A tryptophan, the bulkiest of the amino acids, sat in a loop near the end of the target chain, with a leucine on one side and an arginine and a lysine on the other. The target was the CRISPR-associated protein Cas5 from Alphaproteobacteria, possibly a single domain of it, and its partner was a 63-residue minibinder. All structures here were computed rather than measured, and so was every verdict on whether an edit helped, hurt or left binding alone.

The target sequence: MMQQPFLVFGLAASLGSMGELAGHERRGSLIWPTRSAIIGLMGAALGIERDGDFSALDVLSIDVAIFDAGAPLRDYHTIETIPSAAAKNPNSRPEALRDARGRTNTAITHRDYRTSVFYGIAVRGAGLERIVAALLEPHFTLYVGRKSCPLAAPTGAKIVEAVSAEAALEHLKAPLWRKESVKAHLLVTDDPEGEVVTDVPLDRSSWHFATRRVGLRPVNIMAGG

The starting binder: MKRRYKGYDVEISKDDDGLYISINGKRYLFAPKKFYKNIDLEALLDVVPENIKFFKKQFSYLN

Predicted structure:
């Protein structure tokens, strides 16, 4: 087994948003942060604007260790809409048109969060030193999925030489304010026979994502303390 | 719970909505009450002042 450089860092937050996409209906929620969320976080650290150049990040290999997937929290949001057709002929939303005087069209959306999460991230590829520096002194605020889900601890980013992501991730420390030690028993990694997820950014300006397959590999990783 | 550190007043407090961190009077929700788990308040009070630049940046952006 050859040693290779891994960038490892921790994502600890009191709230995290996993696998949600904008829209009227929620898709199933993951218990780990998506590839697009992790790349977005590294881009934010580097100061890359949403319409900026993510090409160096989009080619990185990323593994996720689940130290604490937390507990689910569902938050309801009401979206008030006023159809443009309300002033003319109705064409698609009959209930909204009938209720135009006193009430507007109402849509209910669900935002799924997880509380008290802790994940270990292992990254392979080129340019890791620049990313480590950025994660230690981020340009923009770092968050898990949504801006309302800021990190609750510094990332602890560093580069380690290791034979595997599992070995590299043992160099992480859990946040000191956690009362109990944590182990990761699952590593989320690319797996051609795994589950389909839609989290590979194709075009961030048009919200196009591609699919990939991920597997949950059994591991036994102790975050240091 | 309070600590003064190099000119910063850091406070950990709780109310009906959850656990808060305050830095120089600005309050930020750290953890919601009903999902409050495994947080060592003494250790949190130590960690925030030792990482004050991180927490100030996180909170100033959200406010």
């Amino acid at each position: 087994m050859m040693q290779q450089p891994f960038l490892v860092f921790g994502l600890a937050a009191s709230l995290g948003s996993m696998g949600e996409l904008a829209g009227h209906e929620r898709r199933g929620s993951l218990i780990w942060p998506t590839r697009s969320a992790i790349i977005g976080l590294m881009g934010a650290a580097l100061g890359i604007e949403r319409d900026g150049d993510f090409s160096a990040l989009d080619v990185l290999s990323i593994d996720v260790a689940i130290f604490d997937a937390g507990a689910p929290l569902r938050d309801y949001h009401t979206i008030e809409t006023i159809p443009s057709a309300a002033a003319k002929n109705p064409n698609s939303r009959p209930e909204a048109l009938r209720d135009a005087r006193g009430r507007t069209n109402t849509a209910i959306t669900h935002r799924d969060y997880r509380t008290s999460v802790f994940y270990g991230i292992a990254v392979r590829g080129a340019g890791l030193e620049r990313i480590v520096a950025a994660l230690l002194e981020p340009h923009f605020t770092l968050y898990v999925g949504r801006k309302s889900c800021p990190l609750a601890a510094p990332t602890g980013a560093k580069i380690v030489e290791a034979v595997s992501a599992e070995a590299a991730l043992e160099h992480l420390k859990a946040p000191l304010w956690r009362k109990e030690s944590v182990k990761a028993h699952l590593l989320v990694t690319d797996d051609p026979e795994g589950e389909v997820v839609t989290d590979v950014p194709l075009d961030r300006s048009s919200w196009h994502f591609a699919t990939r397959r991920v597997g949950l590999r059994p591991v036994n990783i102790m975050a240091g303390g | 719970m309070k600590r003064r550190y190099k000119g910063y007043d850091v406070e950990i407090s709780k109310d009906d909505d959850g656990l808060y961190i305050s830095i120089n009077g600005k309050r930020y929700l750290f953890a919601p009450k009903k999902f409050y788990k495994n947080i060592d308040l003494e250790a949190l009070l130590d960690v925030v002042p030792e990482n004050i630049k991180f927490f100030k940046k996180q909170f100033s952006y959200l406010n």

Each round edited the best design so far, called the template, and was compared with it. The first template was the starting binder, which the calculation could not place on Cas5 with any confidence.

Round 1 tried N38Y in a binder loop, and the variant was predicted to bind worse. An aromatic ring replaced a small amide, but neither version had a reliable position on the target, so there were no contacts to explain the difference.

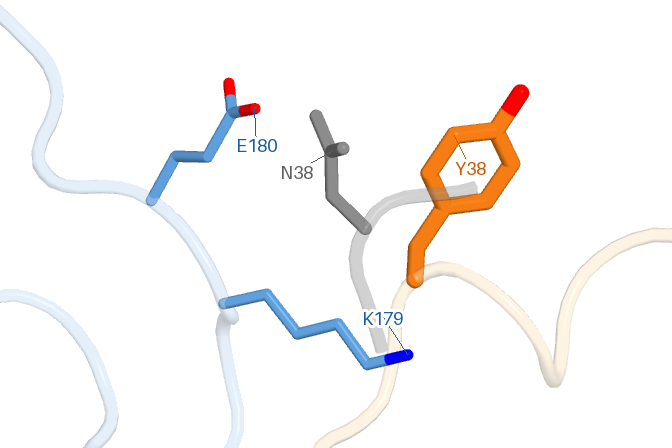
N38Y near the target's Lys179 and Glu180, with the old side chain in gray, the new one in orange and target residues in blue. In every panel, a dashed line is a polar contact in that particular model; some don't hold up in repeat predictions, and the text doesn't count them.

A31L, in the binder's fourth strand, came in round 2 and was disfavored by the calculation. Leucine added hydrophobic bulk, yet the binder's placement stayed uncertain and the cause of the loss could not be traced.

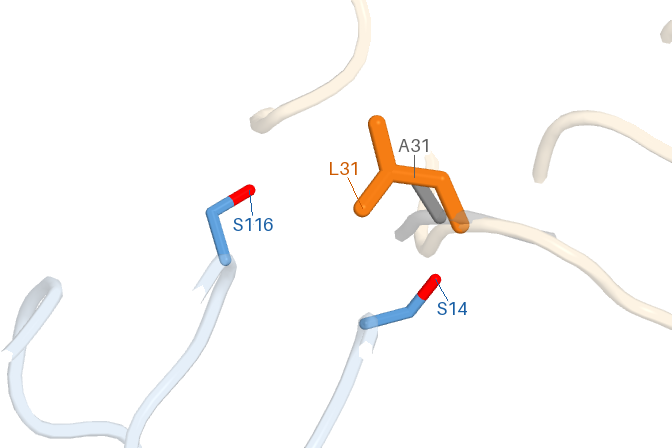
A31L with the target's Ser14 and Ser116.

Round 3 made Q58N in the binder's second helix, giving what was expected to be a weaker binder. The edit kept the amide and shortened its reach by one carbon. Again no trustworthy complex emerged, and the starting design remained the template.

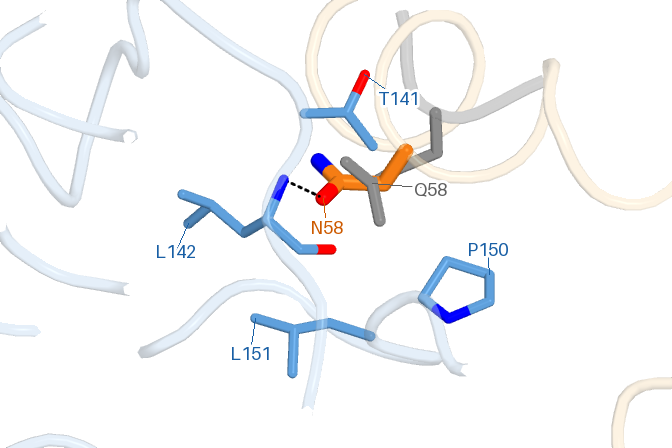
Q58N beside the target's Thr141, Leu142, Pro150 and Leu151.

In round 4, N38K was predicted to bind better, and it became the template. The binder now had a well-defined place on Cas5. Its Lys38 formed a salt bridge with the target's Asp68, lay against and hydrogen-bonded to Ser116, and made a backbone-to-backbone hydrogen bond with Lys179. The target's Arg178 brought another positive charge close by, apparently at a tolerable cost. A long side chain able to pair with Asp68 probably supplied an anchor that neither asparagine nor tyrosine could.

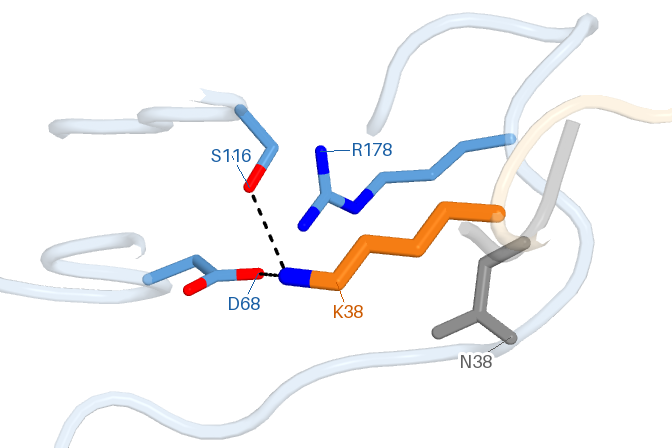
N38K among the target's Asp68, Ser116 and Arg178.

The pair L29I/Q58R, tested in round 5, was predicted to destabilize the complex. In the template, the binder's Leu29 in the fourth strand had no consistent contact with Cas5, while its Gln58 hydrogen-bonded to the backbone of the target's Leu142 and Leu151. The variant could no longer be placed reliably. Arginine may have been too long for those bonds, though the strand edit could also have disturbed the binder's own fold.

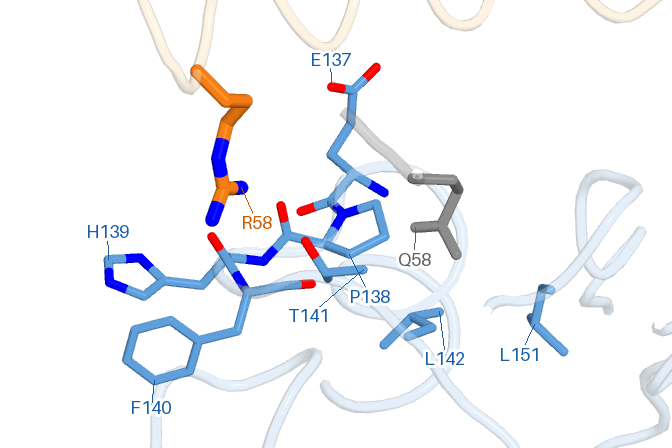
Q58R with the target's Glu137 through Leu142, and Leu151.

Round 6 brought A43G, which the calculation strongly disfavored. Ala43, in the binder's first helix, had only grazed the target's Leu176 and Trp177, yet without its methyl group the binding arrangement became uncertain. So light a contact hardly explained so large a loss. Glycine makes helices less stable, and it may have loosened the one facing the tryptophan.

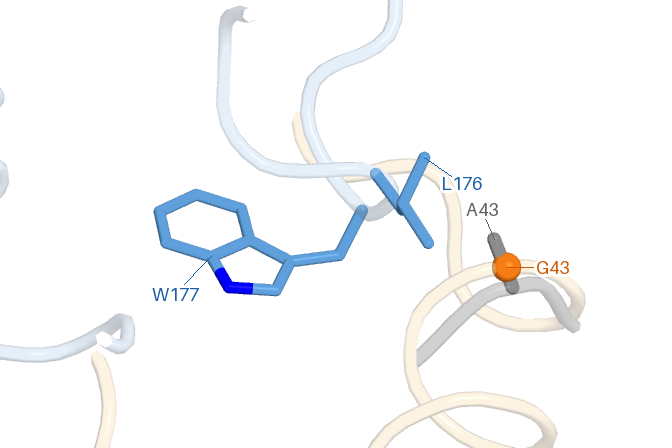
A43G next to the target's Leu176 and Trp177.

With Q58I in round 7, the design was expected to be a much weaker binder. Isoleucine has no polar side-chain atoms to replace the bonds from the binder's Gln58 to the target backbone at Leu142 and Leu151, and no dependable complex was found. Taken with the asparagine result, this suggested that the position needed both an amide and glutamine's reach.

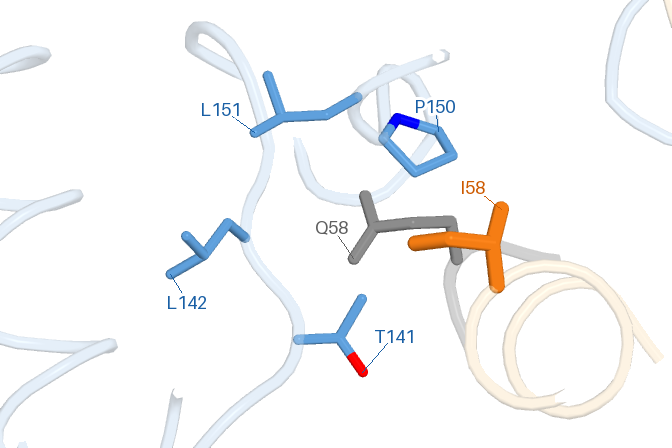
Q58I with the target's Thr141, Leu142, Pro150 and Leu151.

Round 8 reversed a charge in a binder loop with K37E, and predicted binding stayed about the same. Lys37 had brushed the target's Lys179, whereas Glu37 made a backbone hydrogen bond to it, with no salt bridge. The binder also shifted. Its Phe35 left the target's Ser14 and Trp177 for Ala71 and Thr115, and its Lys38 lost the hydrogen bond to Ser116. Gains and losses seemed to cancel, and the template kept Lys37.

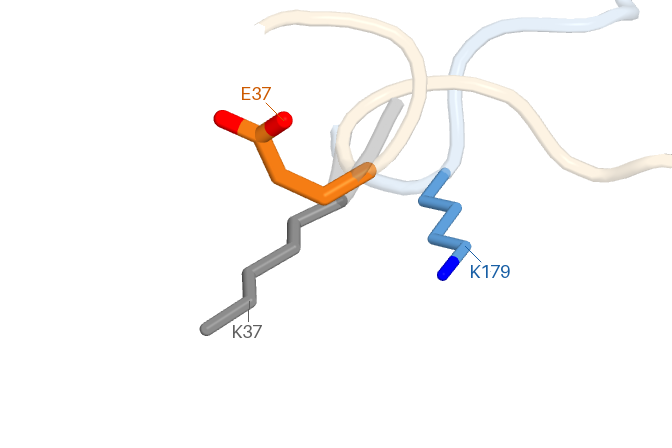
K37E beside the target's Lys179.

K38Y/K57V followed in round 9 and was predicted to bind far worse. Tyrosine could not reproduce the salt bridge from the binder's Lys38 to the target's Asp68. In the second helix, the binder's Lys57 had hydrogen-bonded to the target backbone at Pro138 and His139 and rested against Phe140, a job for which valine was short and nonpolar. The variant had no credible docking position, but the loss could not be divided between the two edits.

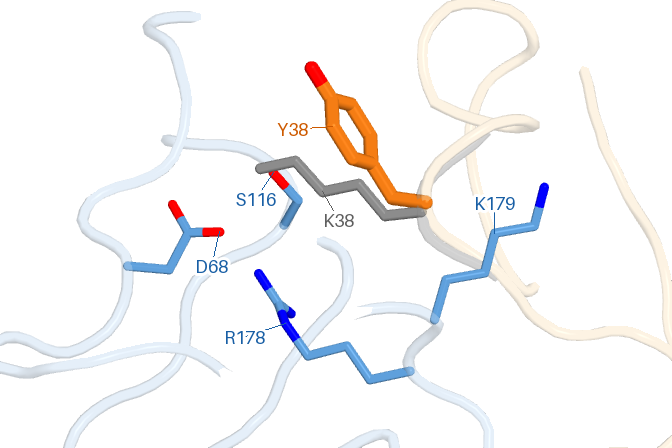
K38Y with the target's Asp68, Ser116, Arg178 and Lys179.

The calculation was essentially indifferent to L62T in round 10. Near the end of the binder's second helix, Leu62 had made no lasting contact with Cas5, and the smaller, more polar threonine only skimmed the target's Pro150. Little seemed to depend on this side chain, and leucine stayed.

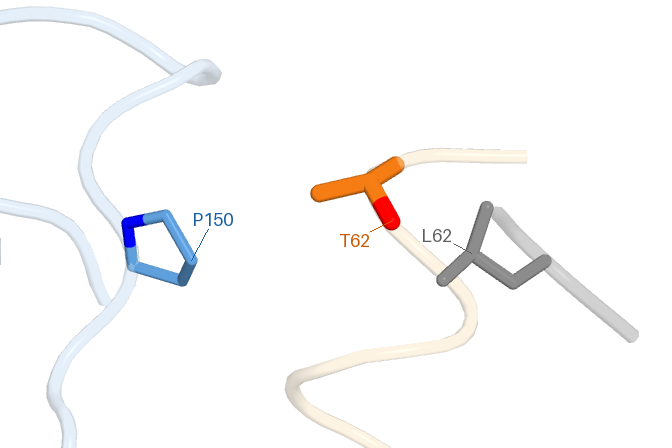
L62T near the target's Pro150.

Round 11 combined F54V/K57Y, both in the binder's second helix, and was predicted to destabilize the complex severely. The ring of the binder's Phe54 had covered the target's Leu151, Ala152, Ala153 and Pro154, a nonpolar stretch that valine was probably too small to span. Tyrosine also removed the flexible amine with which Lys57 had reached the target backbone. Either edit, or both, could have been why the binder lost its defined position.

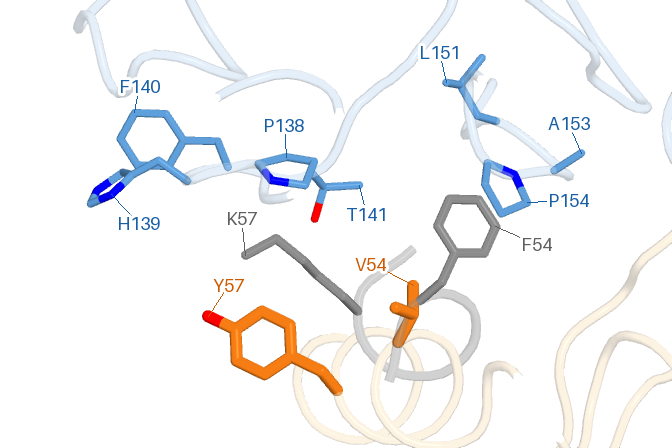
F54V/K57Y with the target's Pro138 through Thr141, Leu151, Ala153 and Pro154.

For round 12 the edits were F55Y/Y61S, again in the second helix, and the result was expected to be a stronger binder. The binder's Phe55 had just reached the target's Ala152. Tyr55 sat against that residue and hydrogen-bonded both to its backbone and to Trp177. Position 61 traded a faint contact with the target's Ile79 for an equally faint one with Thr141, and the binder's Val47 gained contact with Trp177. The added hydroxyl at 55 offered a plausible explanation, but neither edit was tested alone. Both entered the template.

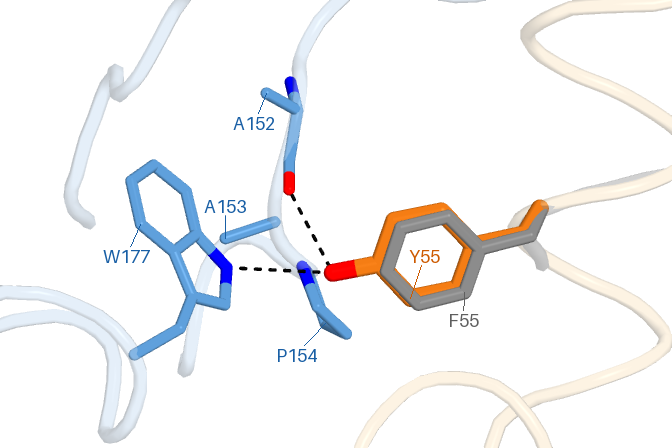
F55Y with the target's Ala152, Ala153, Pro154 and Trp177.

F59Y, in round 13, was favored by the calculation and carried forward. One helical turn beyond position 55, the binder's Phe59 had lightly touched the target's Pro150 and Leu151, while Tyr59 settled properly against Pro150. No new hydrogen bond appeared, so the gain may have come from a better fit of ring against ring, a common pairing for aromatics and proline.

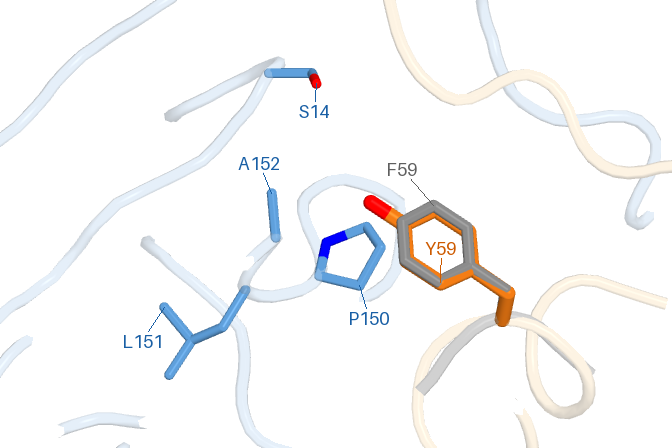
F59Y with the target's Ser14, Pro150, Leu151 and Ala152.

Round 14 placed V47H in the binder's first helix, and predicted binding became far worse. Val47 had nestled against the target's Leu176 and Trp177, but histidine kept only the tryptophan. New contacts elsewhere, from the binder's Asp40 to Trp177 and from its Lys57 to Phe140, did not compensate. A larger, polar ring was probably a poor match for this greasy spot.

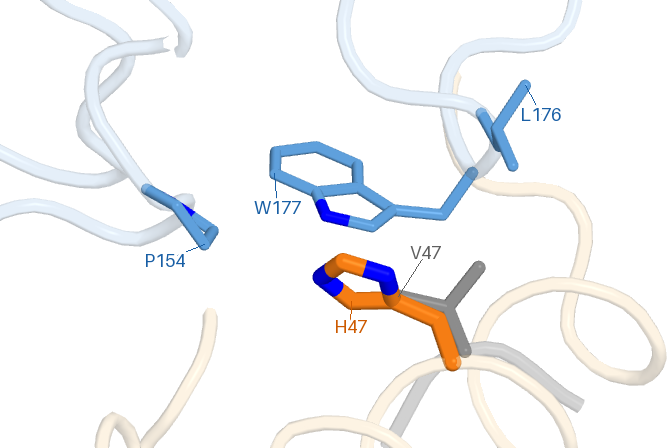
V47H with the target's Pro154, Leu176 and Trp177.

In round 15, the loop edit F35A was predicted to stabilize the complex, and it joined the template. The binder's Phe35 had leaned on the target's Ser116. Ala35 instead fitted against Ser14 and Thr115 and made a backbone hydrogen bond to Ser116, while the binder's Pro32 gained contact with the target's Leu15. Removing the ring seemingly let this stretch of binder lie closer to a surface of small polar residues.

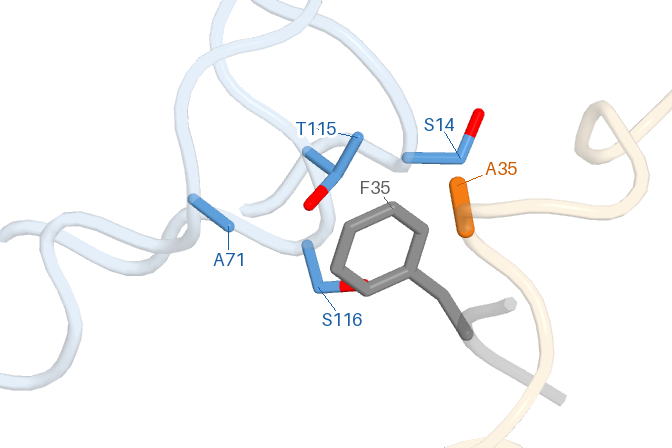
F35A with the target's Ser14, Ala71, Thr115 and Ser116.

Round 16 tested V47L, which was expected to be a weaker binder. Leucine touched the target's Leu176 and Trp177 just as valine had, but the binder's Ala35 lost its contact with Ser14. The extra carbon may have nudged the binder out of place. Since histidine had also been disfavored here, size appeared to matter along with hydrophobicity, and valine stayed.

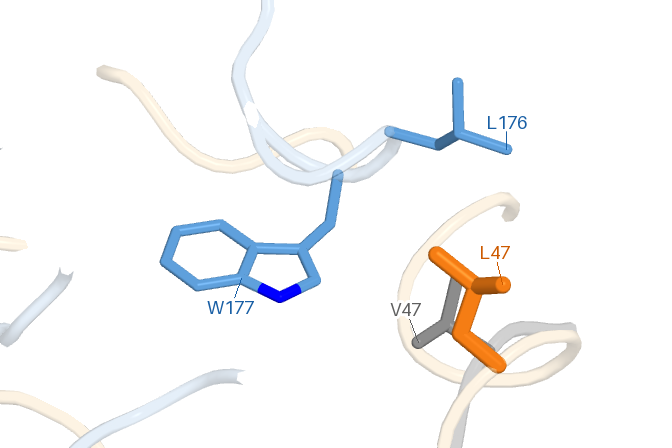
V47L against the target's Leu176 and Trp177.

The best design overall was therefore the template from round 15, carrying F35A/N38K/F55Y/F59Y/Y61S. It was predicted to bind far better than the starting binder, with a confidently modelled interface.

The final binder: MKRRYKGYDVEISKDDDGLYISINGKRYLFAPKKAYKKIDLEALLDVVPENIKFYKKQYSSLN

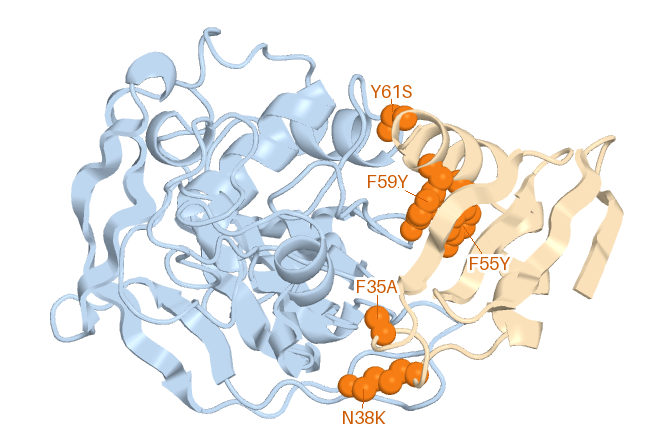
The whole final complex, with the target in pale blue, the binder in pale orange and the side chains that differ from the start as orange spheres.

What the predictions favored was, first, a close nonpolar cover for the target's Trp177. The binder's Phe30, Ile39, Ala43, Leu44 and Val47 surrounded it, Tyr55 hydrogen-bonded to it, and Asp40 paired with its backbone. Next to this cluster, the binder's loop did best with a positive Lys38 for the target's Asp68 and a small Ala35 against Ser14, Thr115 and Ser116.

The binder's second helix carried the other half of the interface. There the predictions favored aromatic rings at 54, 55 and 59 along the target's Pro150 to Pro154, and long polar side chains, Lys57 and Gln58, for the target backbone at Pro138, His139 and Leu142. The evidence for 54, 55 and 57 came only from paired edits and modelled contacts, while positions 37 and 62 tolerated the substitutions tried.

The calculations argued against glycine at binder position 43, residues larger than valine at 47, a bulky ring at 35, and giving up either Lys38 or Gln58.